Nanobody substitutions against a TubC docking domain

The surface covered by this nanobody is mostly helical: a short stretch near the target's N-terminus, a second helical stretch further along, and the loop leading into it. The target is a TubC N-terminal docking domain-containing protein from Methylovulum, possibly just one domain of it.

Target sequence: MGALSKIQTAGFTINLIGDSFEVTPASALTDGQRVFLKSHKAEIIAELRAEQATNDADTFDDRHHCHECRNLINGRCITQRFRPVDDIPRRCADYVGRVRS

Starting nanobody: QVQLVESGGGLVQAGGSLRLSCAASGYIDSDYALGWYRQAPGKERELVAGIPLSVDSPYYADSVKGRFTISRDNAKNTVYLQMNSLKPEDTAVYYCAAEELFRPNGLYWGQGTQVTVSS

Modelled complex:
């Protein structure tokens, strides 16, 4: 469990602000929690930026390359019944990503 | 369940020193902080010093910075409070505390030890 998830479980909201973050409600932070946040600042920022990048990717492009799809078997798409001979991204309702796609 | 046992309180002249000890038992892991609070008669309990177990970064109330030092035993869940340059206003019951940093209402208290600083 990462530092960001731990402090959120304690009932706080954490948002990126420039190259730092803000915690809401700040008045409810104990001194132990403040020291934790200061000591883990870089980790928390990295986790927040990773969340932002994932969200941006999810809303930016919903097309996929057929070579990344588990339904492409021996060069043939078994659900759409064709052989993609080019590597262009396509919007496909039957897309199933390979491991770590 | 966390249990905390304080020791080392007593009577001391102003300018003197005392060292408090607190042994924590029960389940304690790196998501805890150990520390000290104090309560004078007619006042609210206030933080004195603490240290998160995941980081060697102690924190202090402004009124004790430079005079009190918190430390921990790396091999056990034991914390010490070295109190130097004691003043009559440091007179209070001192409580060892354990805080579950990531759980609401995760604060546990010892029985308290009296520290009295005579002028």
């Amino acid at each position: 469990m990462g530092a960001l998830s731990k402090i959120q479980t304690a009932g706080f909201t954490i948002n990126l602000i420039g190259d730092s973050f803000e915690v809401t409600p700040a008045s409810a932070l104990t001194d132990g929690q403040r020291v934790f946040l200061k000591s883990h600042k870089a980790e928390i920022i990295a986790e927040l930026r990773a969340e932002q990048a994932t969200n941006d990717a999810d809303t930016f492009d919903d097309r996929h390359h057929c070579h990344e799809c588990r339904n492409l078997i021996n060069g043939r798409c078994i659900t759409q019944r064709f052989r993609p001979v080019d590597d262009i991204p396509r919007r496909c309702a039957d897309y199933v990503g390979r491991v770590r796609s | 369940q966390v249990q905390l046992v304080e020791s080392g309180g007593g009577l001391v002249q102003a300018g003197g020193s005392l060292r408090l000890s607190c042994a924590a038992s029960g389940y304690i892991d790196s998501d805890y902080a150990l520390g000290w609070y104090r309560q004078a008669p007619g006042k609210e309990r206030e933080l004195v010093a603490g240290i998160p177990l995941s980081v060697d970064s102690p924190y202090y109330a402004d009124s004790v910075k430079g005079r009190f030092t918190i430390s921990r035993d790396n091999a056990k869940n034991t914390v010490y409070l070295q109190m130097n340059s004691l003043k009559p206003e440091d007179t209070a019951v001192y409580y060892c505390a354990a805080e579950e940093l990531f759980r609401p209402n995760g604060l546990y208290w010892g029985q308290g030890t009296q520290v009295t600083v005579s002028s």

Both chains are numbered sequentially, without an antibody numbering scheme. Nothing was measured in the lab; every structure and outcome here was computed. Each step altered the best design so far, the incumbent, and was compared with it.

The first step, V55L, changed a CDR2 valine that lay against target S39. In the computational screen, it was predicted to leave binding about unchanged. Leucine touched the same serine, so its extra carbon apparently found no use, and binder F102 lost contact with target I7. The starting design remained the incumbent.

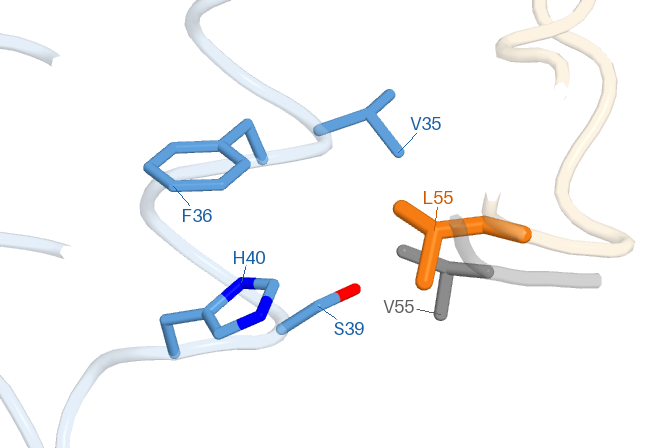
V55L near target V35, F36, S39 and H40, with the old side chain gray, the new one orange and target residues blue. Here and below, any dashes link polar atoms that lie close in one sampled model; the text goes by what most predictions agree on, which may be fewer bonds.

P52V replaced a CDR2 proline resting on target V35. Owing to this substitution, the modelled complex strengthened. Valine kept that contact and added target G32. Glycine has no side chain, leaving helix surface that a branched hydrocarbon can plausibly cover; removing proline's backbone constraint may also have helped. This design became the incumbent.

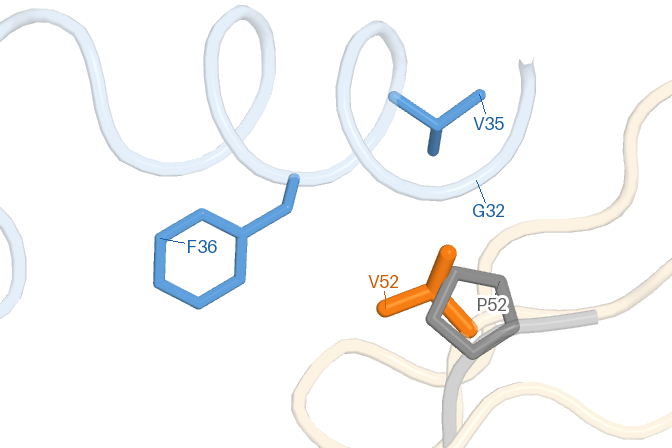
P52V beside target G32, V35 and F36.

S54H altered a CDR2 serine that only grazed target F36 and H40. Its predicted effect on binding was unfavorable. The complex could not be modelled with confidence, so crowding between the new ring and the two target rings is only a guess. Serine stayed.

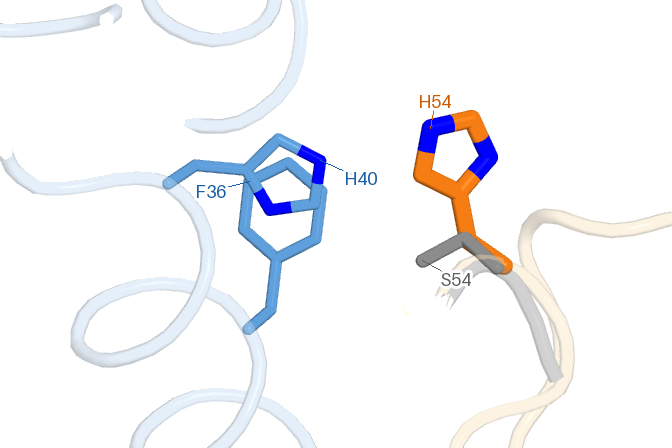
S54H beside target F36 and H40.

In CDR3, L101S replaced a leucine that sat against target G32 and Q33 and hydrogen-bonded to Q33 through the backbone. The screen predicted much weaker binding. No reliable arrangement of the chains emerged. A small polar serine probably left the surface under leucine uncovered, and it was discarded.

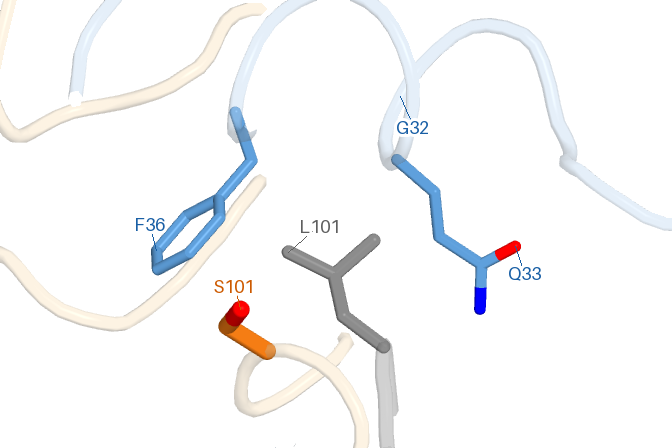
L101S near target G32, Q33 and F36.

S57D put a negative charge on a CDR2 position in faint contact with target V35 and S39. With it, the complex was expected to hold much as before. Aspartate made no consistent target contact, suggesting that it faced solvent. The incumbent stood.

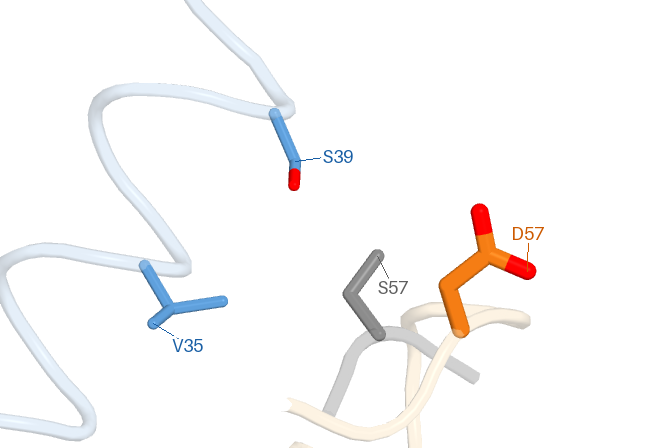
S57D near target V35 and S39.

L101Y returned to the leucine over target G32 and Q33. The computed effect on binding was unfavorable. There was no trustworthy model to inspect, but tyrosine may have been too long or its hydroxyl awkward to bury. Leucine was kept.

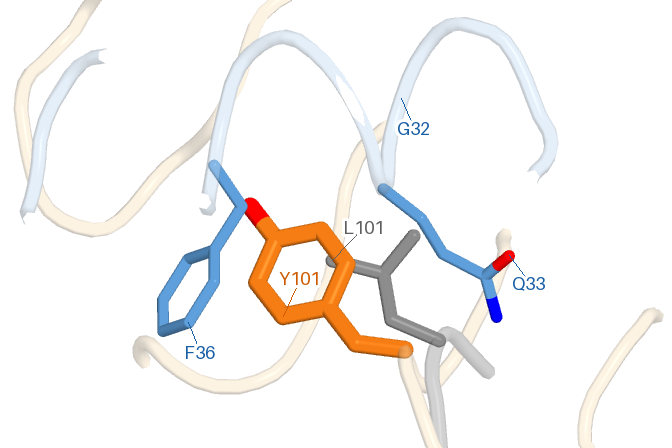
L101Y near target G32, Q33 and F36.

L101F gave that same G32 and Q33 contact a ring with no hydroxyl. In the screen, predicted binding was essentially unchanged. Phenylalanine covered both residues and reached target F36, though the backbone hydrogen bond was absent, while binder F102 gained target F12 and Q33. A ring could evidently fit, which points to the hydroxyl as tyrosine's problem. The incumbent kept leucine.

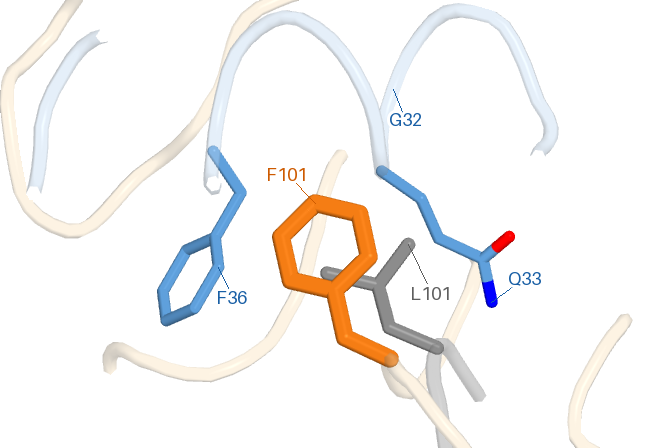
L101F with target G32, Q33 and F36.

In CDR1, D31T replaced the binder aspartate that formed a salt bridge with target K6. The modelled complex remained about as strong. Threonine hardly reached K6, and binder L101 lost its backbone hydrogen bond, but binder S54 bonded to target H40 and binder F102 gained target F12 and L29. Either these changes balanced or the salt bridge was worth little, as is common for exposed ones. Aspartate stayed.

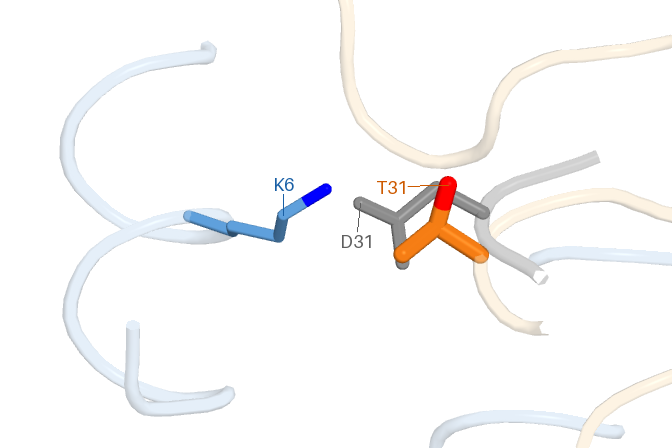
D31T beside target K6.

L101V shortened the leucine lying on target G32 and Q33. Its predicted effect on binding was strongly unfavorable, and the nanobody could not be placed confidently. Being nonpolar was seemingly insufficient: valine branches close to the backbone and probably lacked the reach. It was dropped.

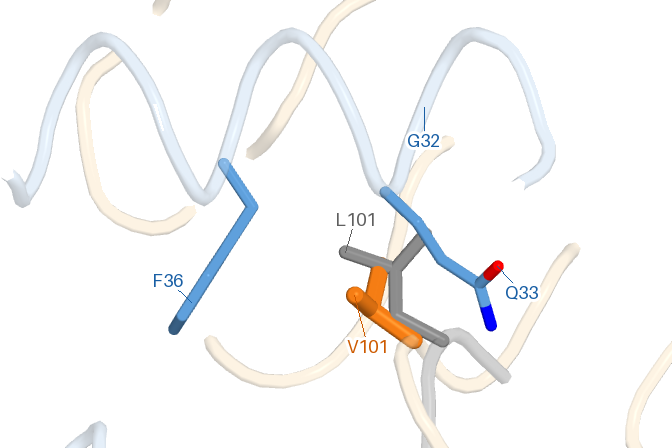
L101V near target G32, Q33 and F36.

F102G removed a CDR3 ring that leaned on target K6, I7 and F36. The screen predicted about the same binding. Glycine merely brushed target K6, T9 and A10. The contacts do not explain why losing so much packing cost so little, a reminder that touching the target need not mean contributing. The incumbent kept phenylalanine.

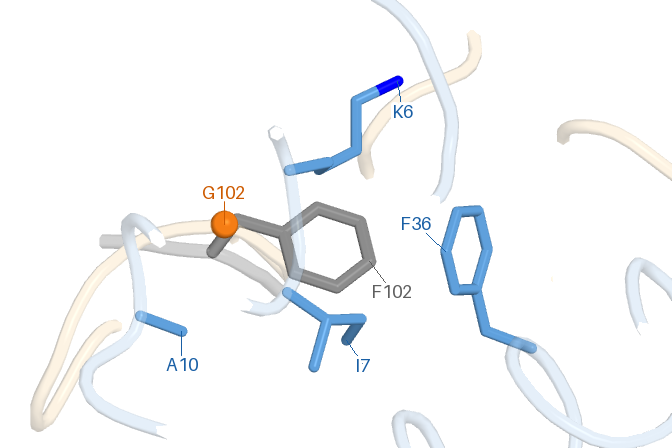
F102G near target K6, I7, A10 and F36.

S54D revisited the serine at the fringe of target F36 and H40. As a result, the complex was computed to strengthen. Aspartate hydrogen-bonded to H40, and binder V55 settled against that histidine too. A carboxylate is a good acceptor for a histidine NH, which likely explains the gain. P52V/S54D became the incumbent.

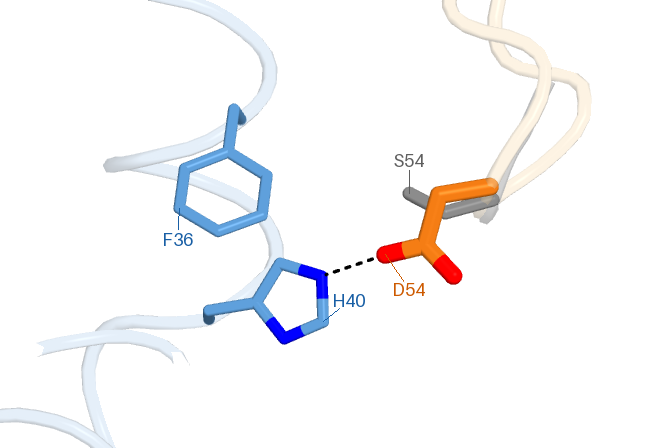
S54D beside target F36 and H40.

D31Y exchanged the binder's salt bridge partner for target K6 for a large aromatic residue. The expected effect on binding was unfavorable. Tyrosine lay against target A3, K6 and F36, binder L101 gained target F36, and binder F102 gained target A10 and F12. Since threonine had shed the charge harmlessly, bulk is the likelier culprit, although the added contacts do not show why. Aspartate was retained.

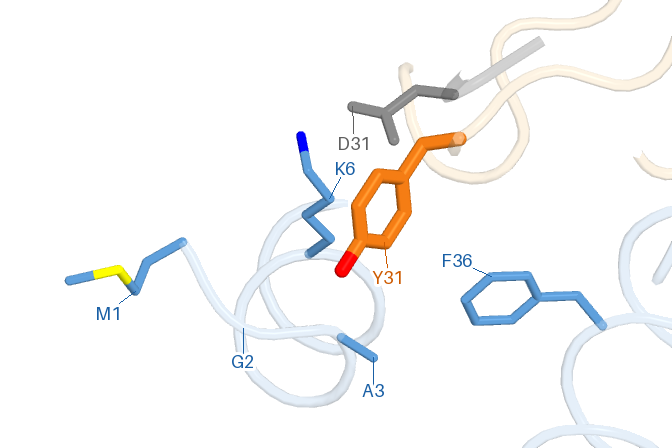
D31Y with target A3, K6 and F36.

S57K placed a positive charge on the serine that skimmed target V35 and S39. The screen predicted no real change in binding. Lysine rested on V35, presumably through its hydrocarbon stem. With both charges tolerated, this position looked peripheral, and serine stayed.

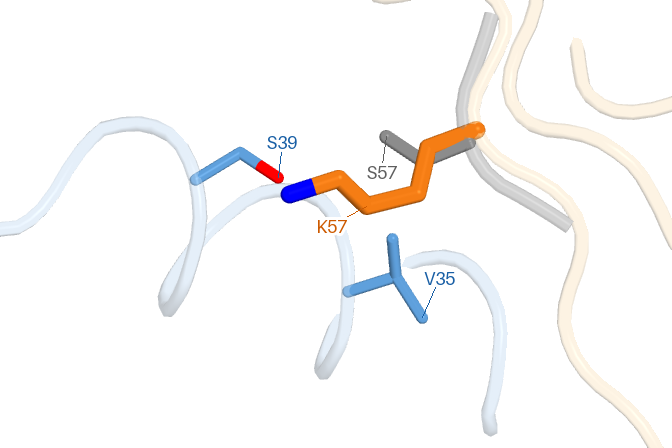
S57K near target V35 and S39.

L101H put a polar ring in place of the leucine on target G32 and Q33. With it, the complex was predicted to weaken greatly, and no dependable model resulted. Histidine approaches phenylalanine in size, so the cost of burying its nitrogens is a reasonable explanation. Leucine remained.

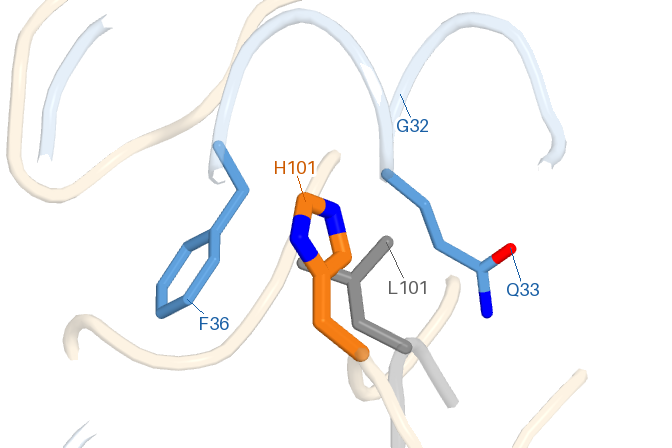
L101H near target G32, Q33 and F36.

D54T replaced the aspartate hydrogen-bonded to target H40. Its computed effect on binding was unfavorable. Threonine touched target F36 instead, and both the hydrogen bond and binder V55's contact with H40 disappeared. A little nonpolar packing apparently could not replace the carboxylate, which was kept.

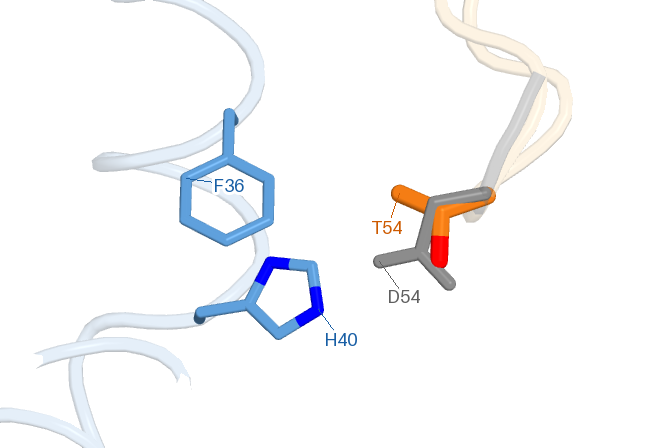
D54T beside target F36 and H40.

A33F enlarged a CDR1 alanine that had no lasting contact with the target. In the screen, it was predicted to strengthen binding. The ring covered target G32 and V35, probably filling space that alanine had left empty. Binder V52 shifted from target G32 to F36, and framework Y37 gained packing and a hydrogen bond with target D31, while binder V55 left target S39 and H40. A33F joined the incumbent.

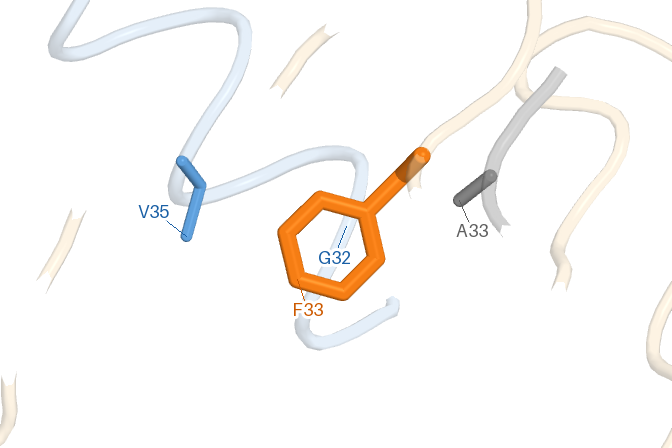
A33F with target G32 and V35.

V52N made a polar residue of the CDR2 valine now lying on target V35 and F36. Owing to this substitution, the modelled complex weakened. Asparagine kept both contacts and added a hydrogen bond to the backbone of F36. That bond probably did not repay the cost of stripping water from an amide against a nonpolar patch. Valine stayed.

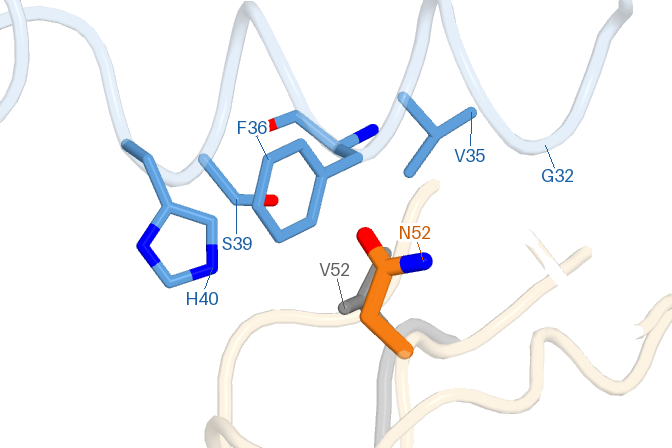
V52N near target G32, V35, F36, S39 and H40.

The best design overall was A33F/P52V/S54D. It was predicted to bind far better than the start, though confidence in its modelled interface was only moderate.

Final nanobody: QVQLVESGGGLVQAGGSLRLSCAASGYIDSDYFLGWYRQAPGKERELVAGIVLDVDSPYYADSVKGRFTISRDNAKNTVYLQMNSLKPEDTAVYYCAAEELFRPNGLYWGQGTQVTVSS

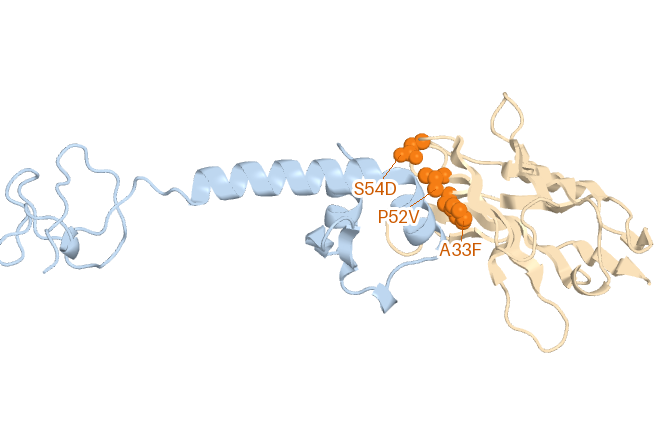
The whole final complex, with the target pale blue, the binder pale orange and the side chains of A33F/P52V/S54D as orange spheres.

For this target, the predictions favor nonpolar cover over its G32, V35 and F36, with polar partners at the edges. Binder position 101 was especially sensitive and called for leucine or phenylalanine over target G32 and Q33. Phenylalanine at binder position 33 and valine at 52 extended that cover, and aspartate at 54 suited target H40. In the final model, binder E99 also hydrogen-bonded to target T30 and the G32 backbone, framework Y37 and L47 met target D31, and binder Y59 met target V35, but these positions were never varied.

The predictions argue against short or polar side chains at binder position 101, tyrosine included, and against asparagine at 52, histidine or threonine at 54, and tyrosine at 31. They were indifferent to leucine at 55, either charge at 57, threonine at 31 and glycine at 102. Extra contacts alone did not raise predicted binding; the favored side chains matched the size and polarity of the surface beneath them.